# Designing a minibinder against cytochrome c

The target is cytochrome c from Roseobacteraceae.

Target sequence: MKRYVTLALAMAGTAAIAHSDVKDPNVQKRMAGMKEMAAQMKTLGAMSKGQSTFDASAANAALDAISTQATSIPALFEVEANDPQSEALPRIWTDHDTFINHAARLNETAETLTGTVQQKSDLGRAMKQLGQSCRGCHETFKE

Starting binder: SIEEAREALEELLKEAPEGSSSEFFSRFFQALDDSGLDEDDDDFFDLFWDYFERFLEAHPGFFDF

The predicted pose of the binder on its target:
Amino acid sequence: MKRYVTLALAMAGTAAIAHSDVKDPNVQKRMAGMKEMAAQMKTLGAMSKGQSTFDASAANAALDAISTQATSIPALFEVEANDPQSEALPRIWTDHDTFINHAARLNETAETLTGTVQQKSDLGRAMKQLGQSCRGCHETFKE
Amino acid sequence: SIEEAREALEELLKEAPEGSSSEFFSRFFQALDDSGLDEDDDDFFDLFWDYFERFLEAHPGFFDF
């Protein structure tokens, strides 16, 4: 039995054409949001490794950017949507209150850390706390 | 010790292409916790960021949340 599910709308992607075949705008936006946070963590890592000059203002700006992005997480995941390229688990929506609490904790952690990085040695504490928040959510809600 | 953590992280990187990102992340932090390194330790920083960055290169789907 061969049935072709003829498919609906393939709206040509708008901005993020580099995202392969991800077509759902909700999935596109949340994946872009996660990549933005990762870019901020890479900025912090580069200072820690001496790949860029340590700059307390830049470090705290990166923390603030992570906090801001974390406030967007509830909206990014409000509509249940998925894609084979996404590693997001259905539990995000079946246990949505817990997911939202993790996002709130990430926001609080990053907000509390913003302004506290004054020298290079402060980066370890910041990254450990941020990483533990990421781990907590990823263990439950990501493949 | 830092040497034990480095060995564990090197082994973890060999598994990265086949493992899930959430499992890697959990094992990554477990190895750092087992090392006994303080987050104020410069060696913790170097170890954390070197291996995390290498993981991201080996597992491009890590951020496909």

All structures here are computed, and every effect on binding is an estimate that no experiment has tested.

## The binder's second helix and C-terminal tail

Q: Trial 1 makes the edit F29D in the binder's second helix. The starting design has no reliable placement on the target, so F29 has no known partners. What is the predicted consequence for binding?

A: Decline. The variant cannot be placed either, so no contact explains the cost of trading a ring for a charge. The starting design remains the running best.

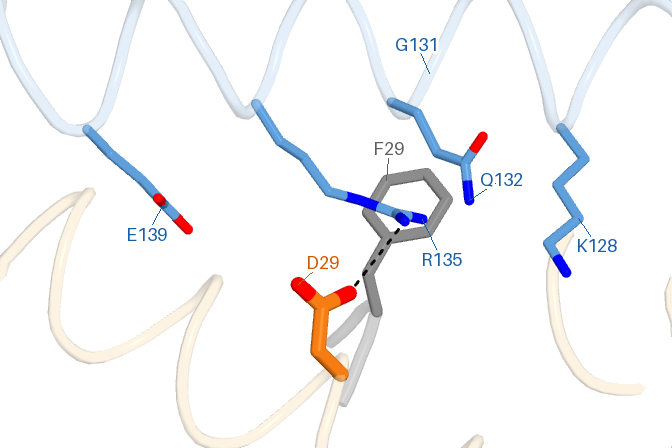
F29D near target K128, Q132 and R135, with the old side chain gray, the new one orange and target residues blue. Each close-up shows one of several predicted models, with close polar atoms joined by dashes; the text goes by what most predictions agree on, which may be fewer bonds.

Q: Trial 2 combines S22T in the second helix with D64N and F65M in the tail, all positions without assigned contacts. Does this help or hurt?

A: Neither, by prediction, and the edits are dropped. A definite pose does appear, with binder T22 against target H138 and E139, binder N64 against target M31, and binder M65 among target M34, F77, A88 and K142. A plausible pose alone does not make a better design.

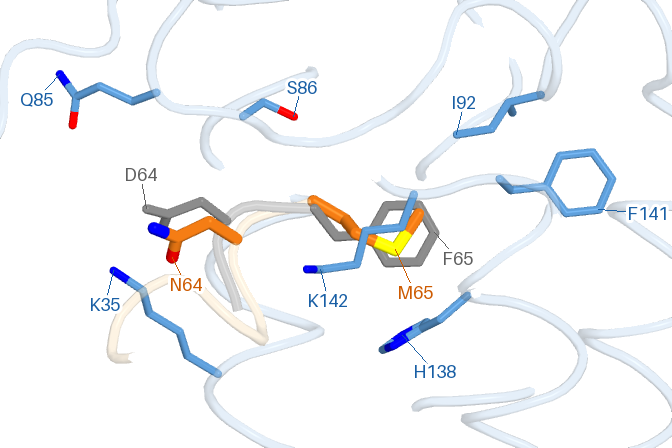
F65M and D64N with target K35, S86, F141 and K142.

Q: Trial 3 shortens an acidic loop residue with E39D and removes aromatic rings from the tail with F62L and F65L. Does that raise, lower or preserve predicted binding?

A: Lowers it. The rings may matter, but without a trustworthy pose or separate edits, the cause stays open.

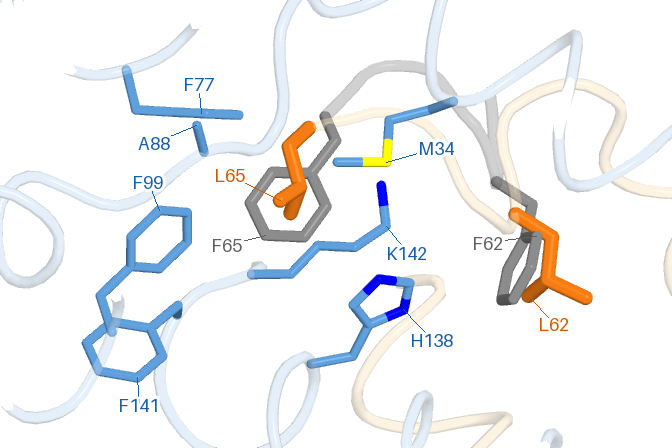
F65L and F62L with target M34, F77, H138 and F141.

Q: Trial 4 makes F25L alone, keeping this second-helix position hydrophobic. Which word describes the expected change in binding?

A: None. Leucine fares about as well as phenylalanine, though a binder that still lacks a settled position says little about either. The edit is not kept.

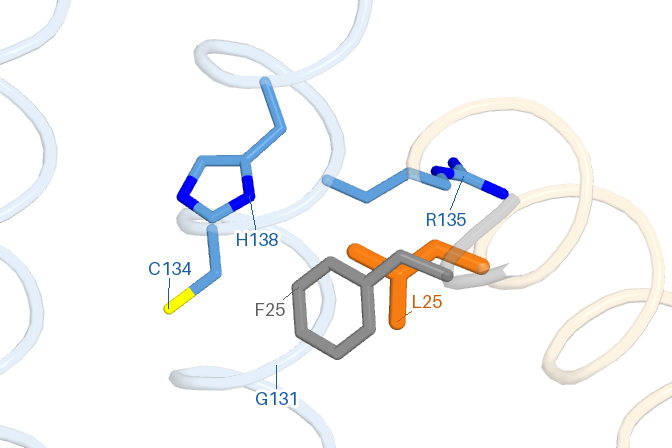
F25L with target G131, C134, R135 and H138.

Q: Trial 5 adds hydrophobic bulk with S20I and S26W and shrinks the terminal residue with F65T. Is that a help or a hindrance?

A: A hindrance, as computed. No dependable pose emerges to show which edit is responsible.

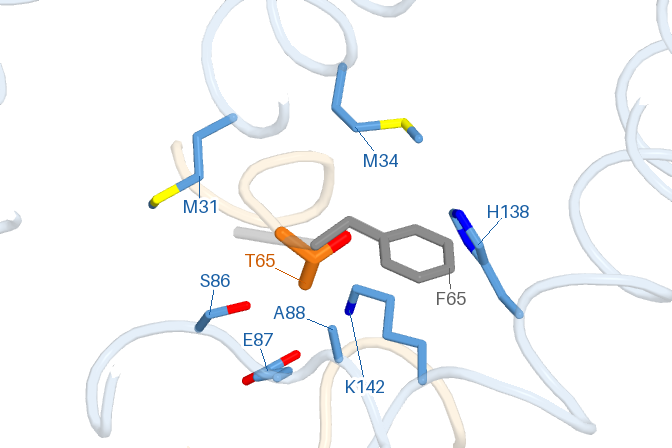
F65T with target M31, M34, S86 and K142.

Q: Trial 6 pairs F25L with E39P, which puts a rigid proline in the loop after the second helix. Is binding expected to rise, fall or hold?

A: It holds, roughly. The modelled placement remains uncertain, and neither edit is carried forward.

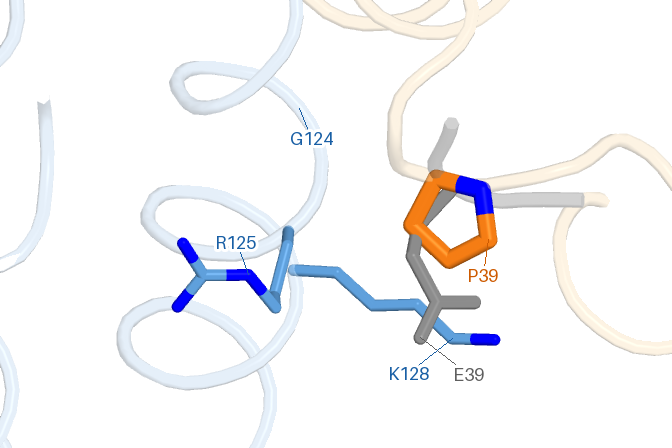
E39P with target G124, R125 and K128.

Q: Trial 7 removes a large ring from the binder's third helix with W49A and adds F65M. What is the predicted effect?

A: None, or nearly so. Again there are no reliable contacts to interpret, and the starting design stays the running best.

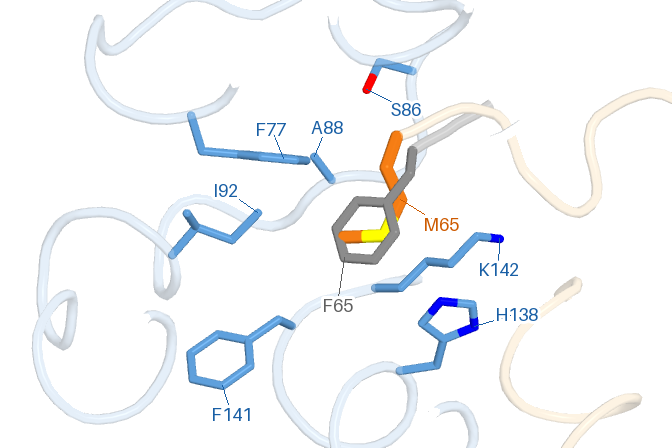
F65M with target F77, A88, I92 and F141.

Q: Trial 8 changes neighbors on the second helix, F29L and Q30D, neither with known partners. Does the pair help or hurt predicted binding?

A: Helps, and this becomes the running best. The binder now has a defined pose: its L29 rests on target G131, Q132 and R135, and its D30 forms a salt bridge with that arginine. Position 29 plausibly suits a moderate hydrophobic side chain, with the acid better placed next door. That would fit the decline with F29D, although neither new edit is tested alone.

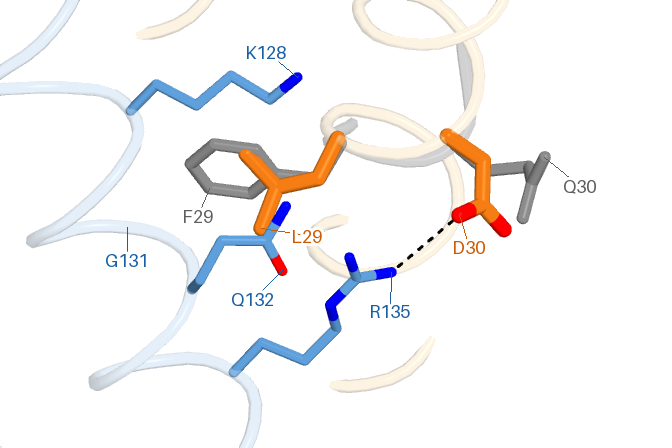
F29L and Q30D with target K128, G131, Q132 and R135.

Q: Trial 9 makes S22T, F63T and F65M. Binder S22 hydrogen-bonds to the backbone of target H138, K142 and E143, and binder F63 touches target A38. Binder F65 sits in a largely hydrophobic target pocket that includes M34, F77, A88, I92 and F141. Do the edits raise, lower or preserve binding?

A: They raise it in the prediction, and all are kept. Binder T22 lies against target H138 and E139, while binder T63 meets target M34 and hydrogen-bonds to target K35. Binder M65 stays in the pocket, where a flexible nonpolar chain is a natural fit. S22T and F65M brought no gain in earlier combinations, so the benefit may come from T63 or depend on the changed second helix.

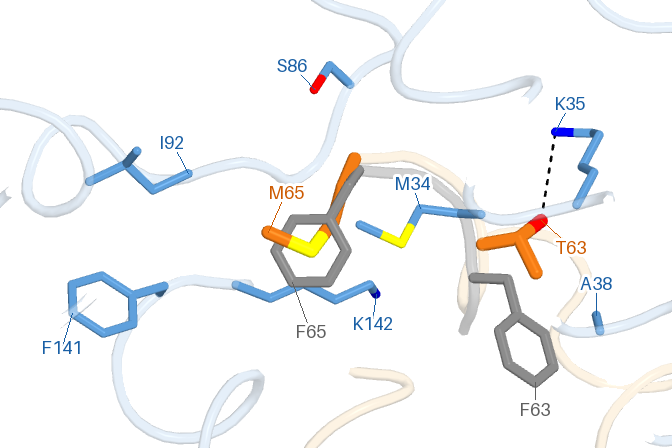
F65M and F63T with target M34, K35, A38 and F141.

## The binder's acidic loop and third helix

Q: Trial 10 makes D41T at a loop position with no steady hold on the target. What verdict describes the computed consequence?

A: Improvement, and T41 joins the running best. It only grazes target S121. Elsewhere, binder F48 gains contact with target K128 and the binder's M65 backbone bonds to target R30, while binder S21 loses its bond to target E87. Removing a charge from a crowded acidic stretch may help the loop settle, but the local contact explains little.

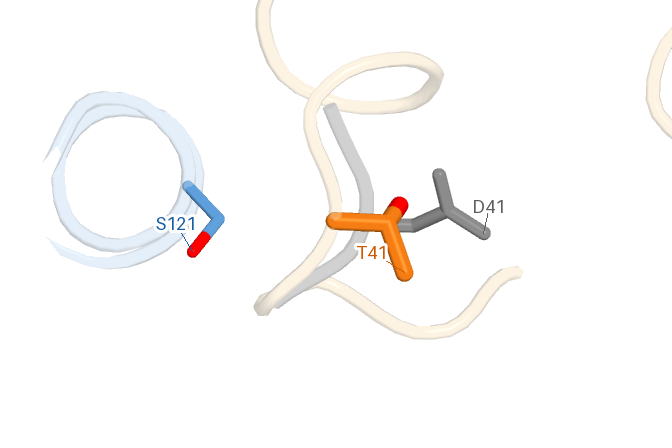
D41T with target S121.

Q: Trial 11 makes D42E, F44Y and W49A. Binder D42 touches target K120 and bonds to the target's S121 backbone, and binder F44 lies on target G124 and K128. Binder W49 spreads across target K42, G45, S48 and M127 and hydrogen-bonds to target Q51. Do these edits help or hurt?

A: They help predicted binding and are carried forward. Binder E42 and Y44 keep the same neighbors, whereas binder A49 touches only target G45. New contacts join binder F45 to target L44 and binder L56 to target K42. Perhaps losing the tryptophan lets the helix seat better, though the credit cannot be divided. A residue with many contacts can still be dispensable.

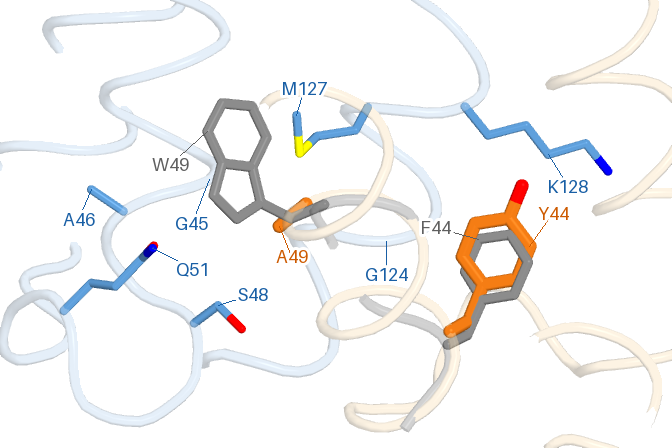
W49A and F44Y with target G45, S48, G124, M127 and K128.

## Tail position 64 and the binder's helical face

Q: Trial 12 makes F48H, L56V and D64V. Binder F48 leans on target M127 and K128, and binder L56 on target K42. Binder D64 touches target M31, hydrogen-bonds to target H19, forms a salt bridge with target K35 and pairs backbones with target E87, despite their like charges. Does modelled binding rise, fall or hold?

A: It falls sharply, and the edits are discarded. Binder V64 leaves all those partners for target C134, suggesting a displaced tail. Binder H48 retains only target M127, and binder V56 has no steady contact. Both the tail's move and thinner helix packing could contribute.

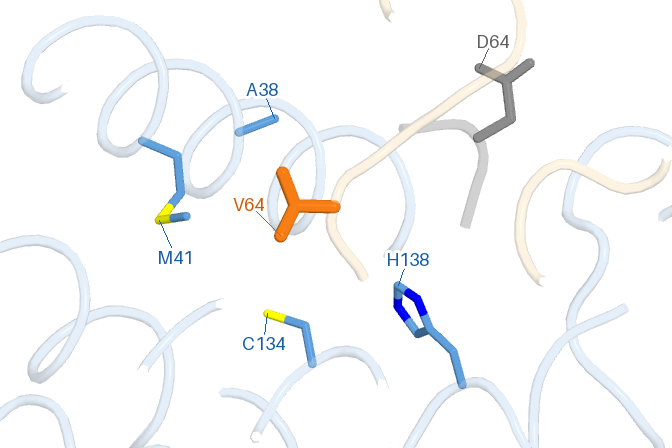
D64V with target A38, M41, C134 and H138, the earlier binder overlaid on the variant's pose.

Q: Trial 13 makes F25Y, Y44N and D64P. Binder F25 rests on target G131 and R135, binder Y44 covers target G124 and K128, and binder D64 has its backbone bond to target E87. What is the predicted consequence?

A: Decline, and a large one, so the running best stands. The variant can no longer be placed reliably. Proline lacks a backbone amide hydrogen and may disrupt the pairing with target E87. The lost ring at binder position 44 or the added hydroxyl at 25 could also be responsible.

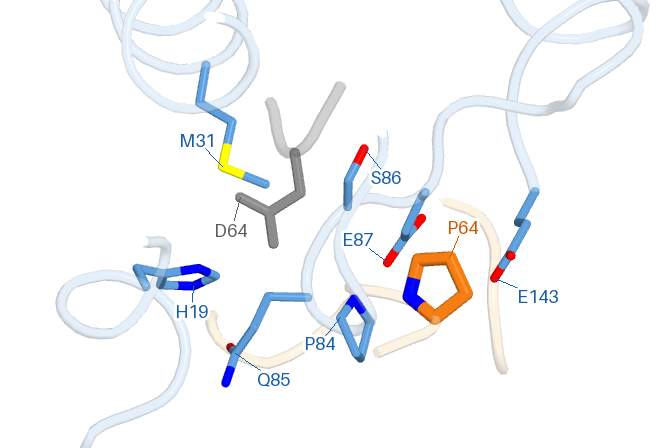
D64P with target H19, M31, S86 and E87, the variant overlaid on the earlier design's pose.

Q: Trial 14 makes D64E alone, lengthening the acid that meets target H19, M31, K35 and E87. Does it help or hurt?

A: Neither, in the prediction, so binder D64 stays. Glutamate gives up the contact with target M31 and the salt bridge to target K35, but keeps the hydrogen bond to target H19 and the backbone pairing with target E87. Binder M65 also gains target A88 and I92. The salt bridge appears replaceable.

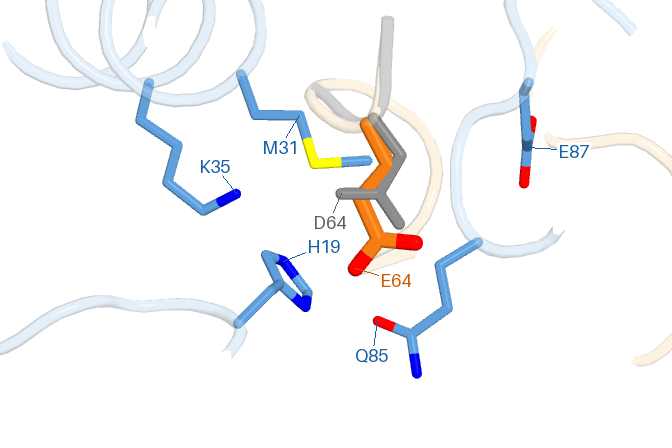
D64E with target H19, M31, K35 and E87.

Q: Trial 15 makes E39P, F45G and D46E. Binder E39 pairs backbones with target R125 and forms a salt bridge with target K128. Binder F45 nestles among target residues including L44, M47, L123 and M127. Binder D46 bonds to target S48 and pairs its charge with target K120. Is predicted binding raised, lowered or preserved?

A: Raised, giving a new running best. Both salt bridges go, and binder G45 and E46 merely brush the target. Binder P39 keeps the backbone bond, binder D40 gains contact with target R125 while nearing the like-charged target D122, and binder F48 trades target K128 for M41. The contacts do not readily explain the gain. A stiffer loop and a less bulky helix face may fit better together.

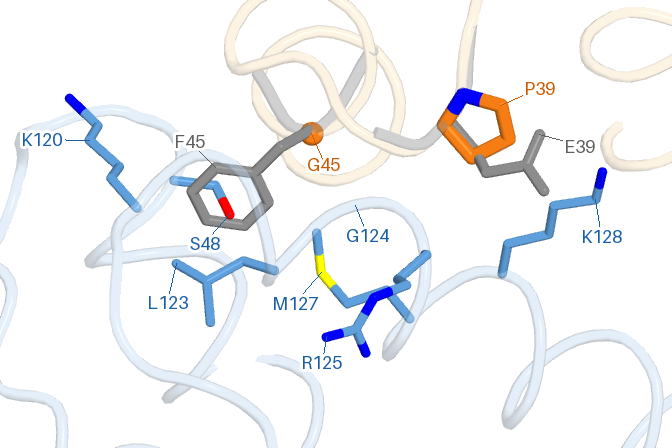
F45G and E39P with target S48, K120, R125, M127 and K128.

Q: Trial 16 makes G45I, E46Y and D64G. Binder G45 and E46 skim the surface around target S48, while binder D64 engages target M31, K35 and E87. Which word sums up the expected effect on binding?

A: Decline, and nothing is kept. Binder I45 reaches target S48, S121 and G124, and binder Y46 and D50 meet target K49. However, binder P39 loses its backbone bond to target R125, and binder D40 loses its contact there. Binder G64 keeps the pairing with target E87 but leaves target M31 and K35. Added bulk may lever the loop away, or glycine may loosen the tail.

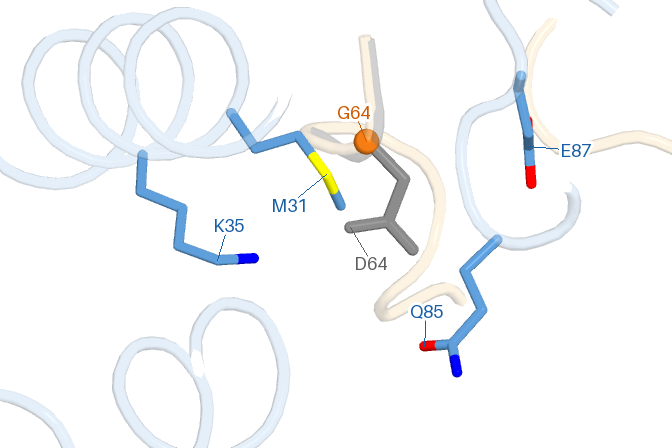
D64G with target M31, K35, Q85 and E87.

Q: Trial 17 makes D64N alone, neutralizing a charge that attracts target K35 but sits near the acidic target E87. Does this help or hurt predicted binding?

A: Neither, and the running best is unchanged. Binder N64 keeps the contact with target M31 and the backbone bond to target E87. The lost attraction and the relieved repulsion may roughly cancel.

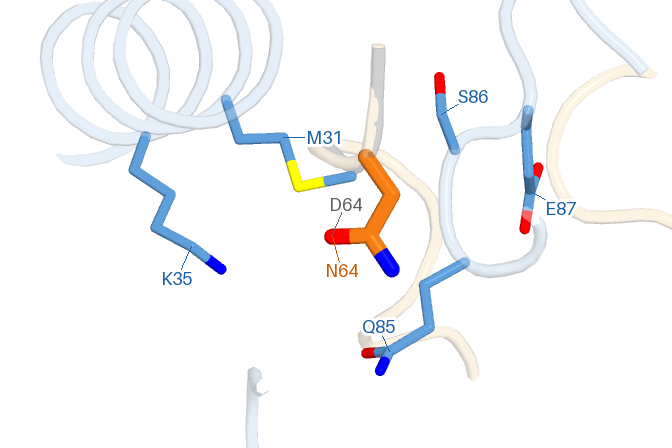
D64N with target M31, K35, S86 and E87.

## The whole interface

The best design overall comes from trial 15 and is predicted to bind far better than the start. It carries S22T, F29L, Q30D, E39P, D41T, D42E, F44Y, F45G, D46E, W49A, F63T and F65M.

Final binder: SIEEAREALEELLKEAPEGSSTEFFSRFLDALDDSGLDPDTEDYGELFADYFERFLEAHPGFTDM

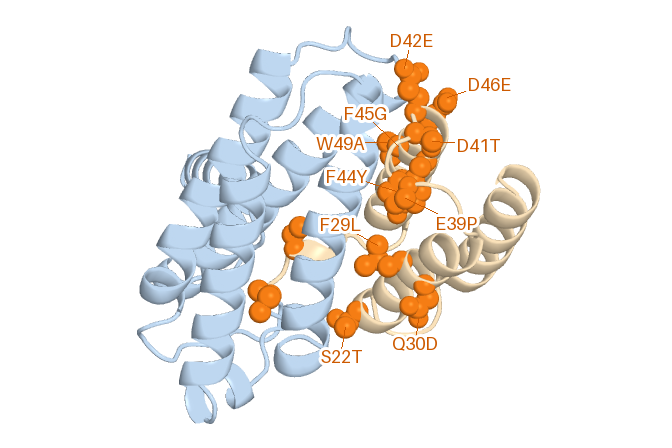
The final complex, with the target pale blue, the binder pale orange and side chains that differ from the start as orange spheres.

Most gains come from grouped edits, so preferences at single positions are largely inferences. On the binder's second helix, the predictions favor hydrophobic F25 and L29 over target G131 and R135, with acidic D30 and D33 alongside to pair with the target's R135 and K128. Binder T22 supplies a small polar group beside target H138 and E139.

In the binder's loop, they favor a backbone bond from P39 to target R125, and threonine over aspartate at 41. The favored third helix combines small residues at 45 and 49 with aromatic ones at 44, 48 and 52, which together cover target G124, K128, M127 and M41.

In the tail, they favor binder T63 against target M34 and K35, and a hydrophobic residue at 65 beside target M34 and F77. Binder position 64 accepts aspartate, glutamate or asparagine, each keeping the backbone bond to target E87.

The predictions argue against aspartate at binder position 29. Less certainly, they disfavor valine, proline or glycine at 64, smaller polar replacements at 44 and 48, and renewed bulk at 45 and 46.